# Side-chain choices in a minibinder for an archaeal oxidoreductase

This site on a putative archaeal Fe-S-cluster oxidoreductase mixes hydrophobic side chains with amides, charges and exposed backbone. A binder has to cover the greasy parts while compensating the polar groups for any water it displaces.

The target sequence is: MKNCCLDTHCNRCCTKTNMVLTYQDVQTIEKLGYNTDFFVADLNNWFQLKNTKGRCVFHNGTICVIYDHRPEGCRLYPVVFQKDDGKAILDNDCPQRHCFIITKEKSQQLLILIKTLENERAERKQKKKTKNQKKASQINHST

The starting minibinder, 85 residues long, is: NINMSDFQQAIDTAASIMEKRGEKIEDPEDEELFEEVKELYDDEKVSDKEIEKYVKQYPDKVKKLAAELNKIIDKFFDKKLPQPN

Computed backbone of the complex, before any changes:
Amino acid sequence: MKNCCLDTHCNRCCTKTNMVLTYQDVQTIEKLGYNTDFFVADLNNWFQLKNTKGRCVFHNGTICVIYDHRPEGCRLYPVVFQKDDGKAILDNDCPQRHCFIITKEKSQQLLILIKTLENERAERKQKKKTKNQKKASQINHST
Amino acid sequence: NINMSDFQQAIDTAASIMEKRGEKIEDPEDEELFEEVKELYDDEKVSDKEIEKYVKQYPDKVKKLAAELNKIIDKFFDKKLPQPN
């Protein structure tokens, strides 16, 4: 199972992407020389991959310019976790999904990714809560 | 203080979710502002600086809208992860 998306030049998942990033994903891309503000949006403590004019910031119209260093979610796609069913599925939004199968290895990698994303979000949420409380306390005490 | 790049992403992400998944902005005032701002971002002749100037005229309304958009986005990610779109 190789390169079905590359063979068909499919960029559907890179059009208006909602892909969420781990800290490791961010660090990997930063090591390529990209500024965090170029590719990360913080949306309700989810680190989400940015778009420019409806296309992933790393897709130049023909290819993903960081293909070999893609975020883990991009590497696993179209394998996604359906929370209502509590299991991995092939995303119906992927037109090339017939080229993929869900292996036990990919399911395990996916569950680790989901736990990592949720844990990192919870940590970010707590850090912002603590920072806001400290800032508010300093204002109240500075008079 | 609202990060304009994050706000633009929230507008685009929420718009995509509402179109594909049938989510709605319930408050008419929030919906009106959302549609206005979305049109500005979609207009190729409107610069990011002009949009920032507009948004800064309504800081409380924009903050409220951003909170509503974040609820829509969070609900979407609670159903399925990871999702490229």

All structures and binding outcomes here are computed, with no measurements behind them. Each candidate makes one swap in the working design, meaning the best binder so far, and is compared with it.

## Helices 1 and 4 and the binder's tail

The model suggests that Arg21 to Pro leaves affinity lower than before. The arginine, in helix 1, forms a salt bridge with target Asp93. Proline removes the charge and may disturb the helix, but this candidate cannot be placed reliably on the target, so either explanation is tentative.

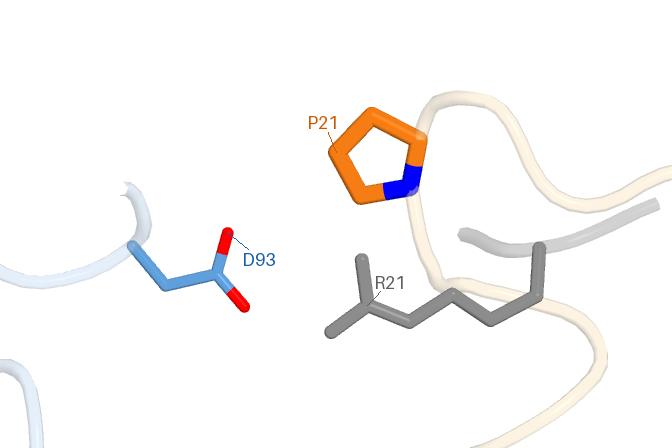
Arg21 to Pro, overlaid on the earlier pose near target Asp93, with the old side chain gray, the new one orange and the target blue. Each close-up shows one of several predicted models, with close polar atoms joined by dashes; the text follows the consensus of the predictions, so the two can differ.

Phe77 to Arg, applied to helix 4, yields a far tighter predicted binder. Phenylalanine rests against target Asn18, Val20 and Trp46. Arginine keeps the latter two contacts and adds a hydrogen bond to target Gln48, while binder Thr13 and Pro82 gain hydrogen bonds to target Asn18 and Val20, respectively. A hydrocarbon stem with a polar tip seems to suit this mixed patch, and Arg77 enters the working design.

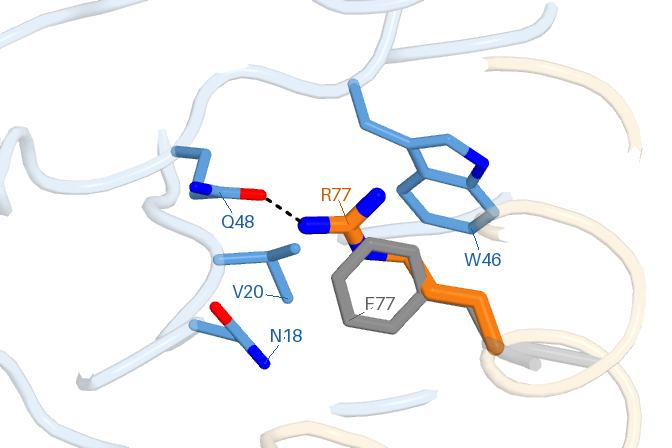
Phe77 to Arg, with target Asn18, Val20, Trp46 and Gln48.

Consider Arg77 to Glu. Predicted affinity is sharply lowered. Glutamate holds no lasting contact, giving up both the packing and the bond to target Gln48, and binder Thr13 loses its own bond to that glutamine. A shorter, acidic side chain is probably a poor cover for the hydrophobic surface.

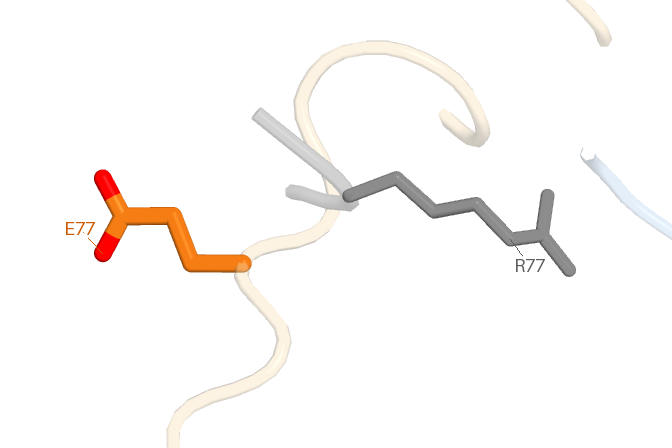
Arg77 to Glu, with the old binder overlaid on the new pose and no target residue near enough to draw.

For the Asp78 to Gln candidate, the computed strength of binding persists. Either residue only grazes target Lys83 from helix 4, which may be why removing the charge matters little. Asp78 stays.

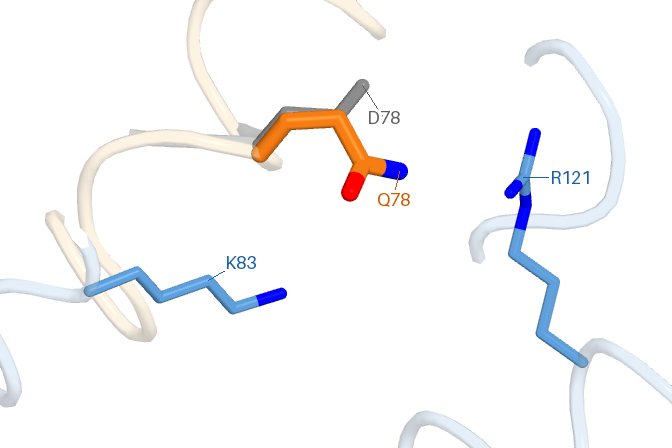
Asp78 to Gln, with target Lys83 and Arg121.

The model suggests that Pro82 to Phe, in the tail loop, reduces affinity. Proline nestles against target Met19, Val80 and Leu113 and makes a backbone hydrogen bond with target Val20. Phenylalanine reaches more hydrophobic residues, including target Leu110, Ile114 and Leu117, but loses that bond and the Val80 contact. Proline's compact ring may be what seats the backbone here.

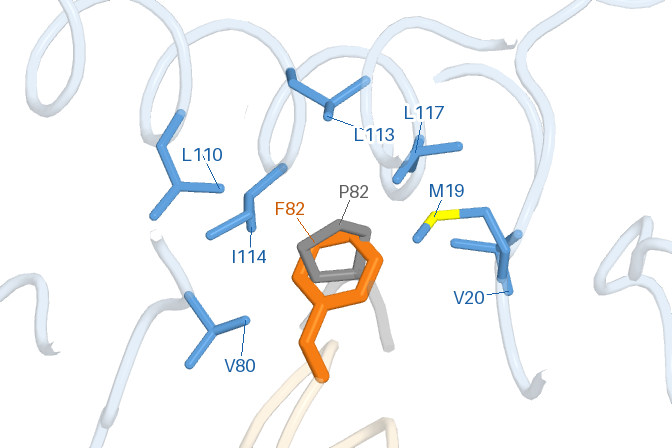
Pro82 to Phe, with target Met19, Val20, Val80, Leu110, Leu113, Ile114 and Leu117.

Asp6 to Asn, in helix 1, yields a binder predicted to match the working design. Both side chains touch target Asp42 and hydrogen-bond to its backbone, so the charge appears dispensable. The swap is not kept.

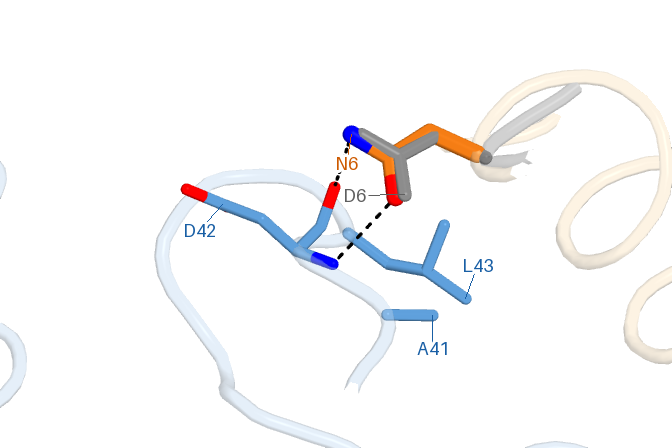
Asp6 to Asn, with target Ala41, Asp42 and Leu43.

Consider Arg77 to Asp. Modelled affinity falls far below that of the working design. The contacts with target Val20, Trp46 and Gln48 all disappear, and a new salt bridge from binder Asp78 to target Lys83 does not make up for them. As with glutamate, short reach and negative charge are plausible causes.

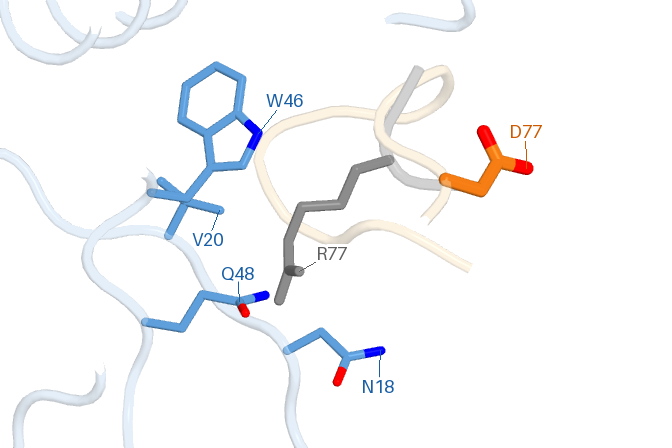
Arg77 to Asp, with target Asn18, Val20, Trp46 and Gln48.

With Leu81 to Glu, the expected strength of binding shrinks. This tail residue keeps its backbone hydrogen bond with target Phe81, but leaves target Trp46 and Ile114 and lies against target Lys83. The likely cost is the hydrophobic packing, which a carboxylate replaces poorly.

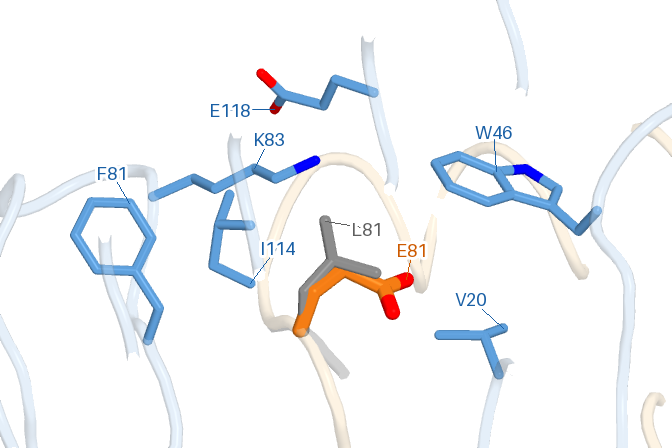
Leu81 to Glu, with target Val20, Trp46, Phe81, Lys83, Ile114 and Glu118.

The model suggests that Arg77 to Met leaves affinity much lower. Methionine still covers target Val20 and Trp46, but the hydrogen bond to target Gln48 goes, and binder Thr13 lets go of target Asn18. Together with the original phenylalanine, this implies that packing alone is not enough.

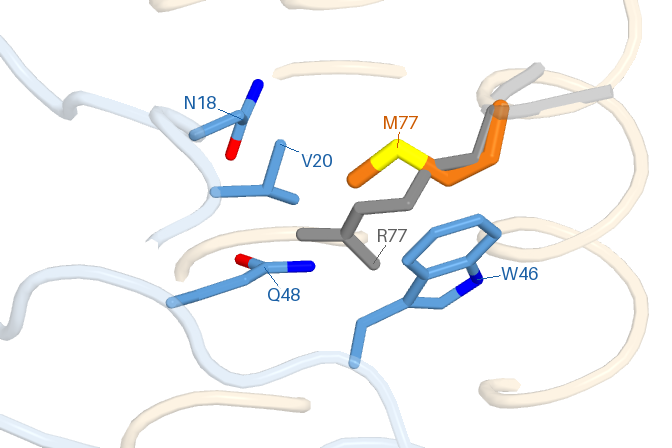
Arg77 to Met, with target Asn18, Val20, Trp46 and Gln48.

Arg77 to Tyr yields a looser predicted binder. Tyrosine keeps the packing and the bond to target Gln48, which may explain why it costs less than methionine, and it also bonds to the backbone of target Asn18. The shortfall could lie nearby, since binder Thr13 and Pro82 lose the hydrogen bonds that arrived with arginine. Arg77 stays.

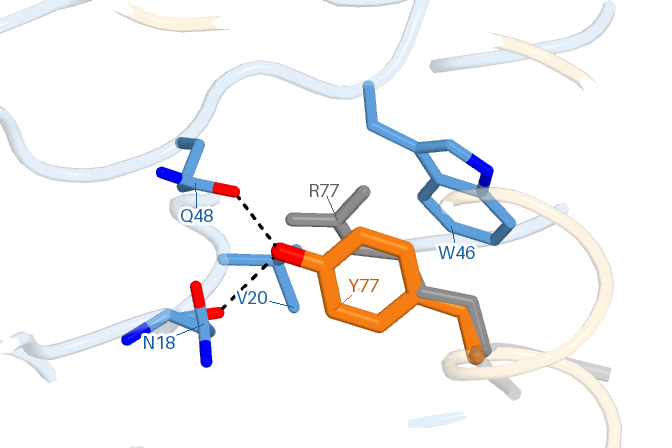
Arg77 to Tyr, with target Asn18, Val20, Trp46 and Gln48.

## Helix 2 and the target loop around Lys53

Consider Tyr41 to Arg. Relative to the working design, predicted affinity is raised. Both residues bond to target Lys53 through their backbone, but arginine also donates a hydrogen bond to the backbone of target Asn51. Binder Leu40 and Asp43 gain backbone bonds to that same lysine, and binder Asp42 pairs with target Lys16. Arginine seems to anchor this whole stretch, and it is carried forward.

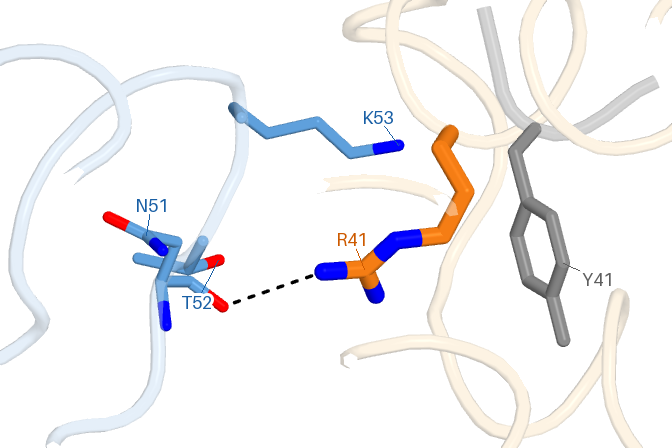
Tyr41 to Arg, with target Asn51, Thr52 and Lys53.

## The tail and helix 4 along the target's strands

For the Leu81 to Phe candidate, modelled binding strength holds steady. The ring keeps leucine's contacts with target Trp46 and Ile114, trades target Lys83 for Val20 and Leu117, and preserves the backbone bond. Binder Asp74 loses its salt bridge to target Arg121, possibly offsetting the added packing. Leu81 remains.

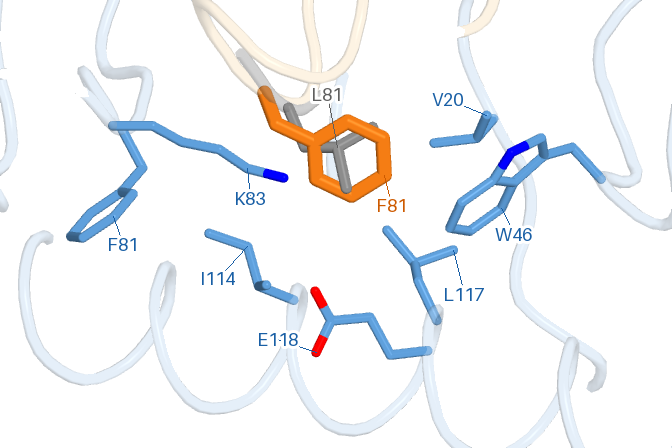
Leu81 to Phe, with target Val20, Trp46, Phe81, Lys83, Ile114, Leu117 and Glu118.

The model suggests that Lys80 to Tyr leaves affinity higher than before. Lysine, in the tail, touches target Gln82 and forms a salt bridge with target Asp91. Tyrosine gives up the bridge and lies across target Gln82 and Ile89. Exposed salt bridges often contribute little, so covering the isoleucine is plausibly the better trade. Tyr80 joins the working design.

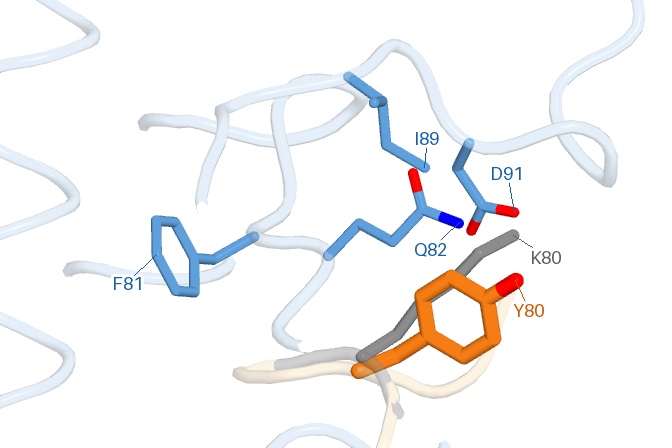
Lys80 to Tyr, with target Phe81, Gln82, Ile89 and Asp91.

Asn70 to Leu, applied to helix 4, yields a tighter binder in the model and is kept. Asparagine only brushes target Asn44, whereas leucine settles against target Leu43. With no other contact changing, this hydrophobic pairing is the likely source of the gain.

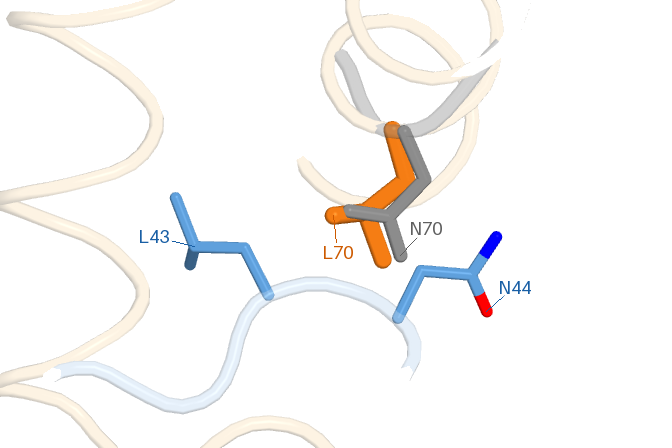
Asn70 to Leu, with target Leu43 and Asn44.

Consider Pro84 to Asn, near the tail's end. Predicted affinity is neither raised nor lowered appreciably. The residue exchanges a contact with target Asn18 for one with target Val80, and binder Asn85 loses its bond to the backbone of target Asn92. The tip may have comparable ways to settle, and Pro84 is retained.

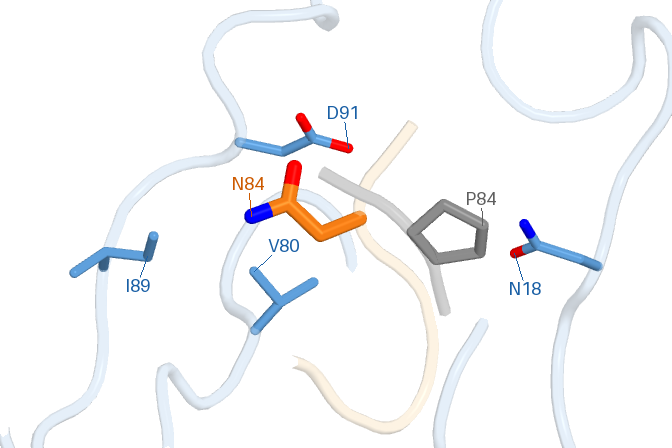
Pro84 to Asn, with target Asn18, Val80, Ile89 and Asp91.

## The end of helix 2

For the Arg41 to Tyr reversion, computed binding strength shrinks. Tyrosine now makes no stable contact, losing arginine's bonds to target Asn51 and Lys53, and binder Leu40, Asp43 and Glu44 also release that lysine. This supports the idea that arginine holds its neighbors in place.

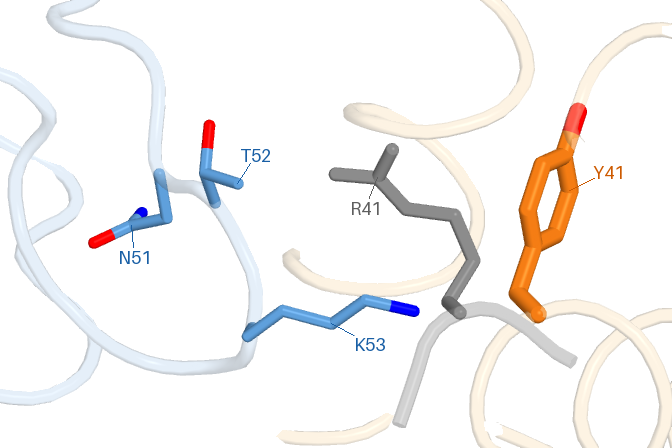
Arg41 to Tyr, with target Asn51, Thr52 and Lys53.

The model suggests that Arg41 to His lowers affinity. Histidine keeps the backbone bond to target Lys53 but not the bond to target Asn51, perhaps for lack of reach. Binder Leu40, Glu44 and Val46 lose their contacts with the lysine. Arg41 stays.

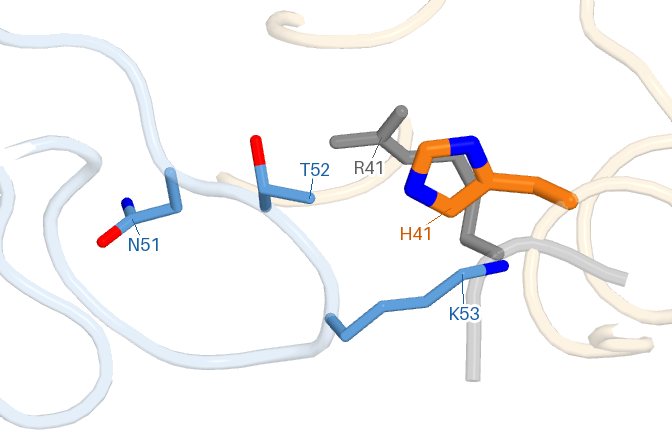
Arg41 to His, with target Asn51, Thr52 and Lys53.

Asp42 to Gly yields a binder predicted to be about equivalent to the working design, and is not adopted. In this background aspartate only skims target Lys16 and Lys53, and glycine still skims the latter, so there is apparently little to lose.

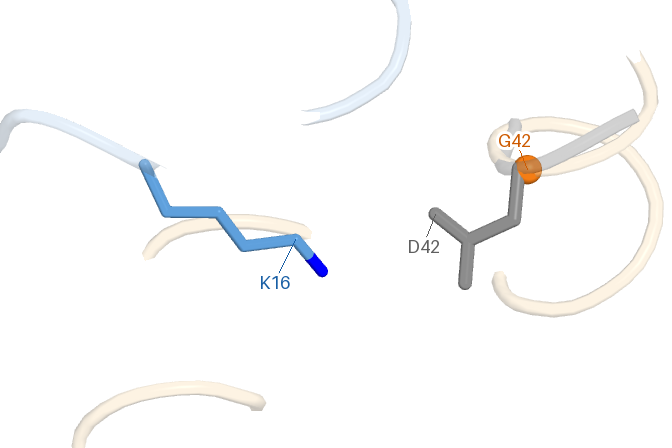
Asp42 to Gly, with target Lys16.

## The interface as a whole

The best design combines Phe77 to Arg, Tyr41 to Arg, Lys80 to Tyr and Asn70 to Leu, and is predicted to bind far more tightly than the start.

Its sequence is: NINMSDFQQAIDTAASIMEKRGEKIEDPEDEELFEEVKELRDDEKVSDKEIEKYVKQYPDKVKKLAAELLKIIDKFRDKYLPQPN

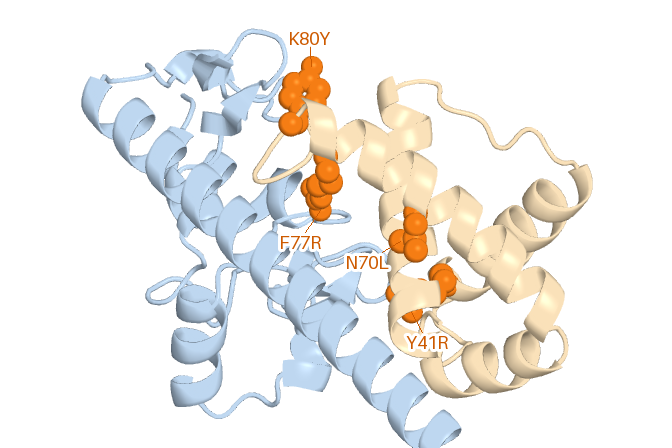
The final complex, with the target pale blue, the binder pale orange and side chains that differ from the start as orange spheres.

Above all, the predictions favor arginine at binder position 77, where it covers target Val20 and Trp46 while bonding to target Gln48. They favor another arginine at binder position 41, reaching the backbone of target Asn51. Along the target's strands, they prefer binder Leu70 against target Leu43 and binder Tyr80 against target Ile89. The tail does best with a hydrophobic residue at 81, either leucine or phenylalanine, and proline at 82. Binder positions 6, 42, 78 and 84 each tolerate the one swap tried.

On the same computed evidence, the binder should avoid acids at 77 and 81, purely hydrophobic residues or tyrosine at 77, tyrosine or histidine at 41, phenylalanine at 82 and, less certainly, proline at 21. Added packing appears most useful where it leaves the surrounding hydrogen bonds intact.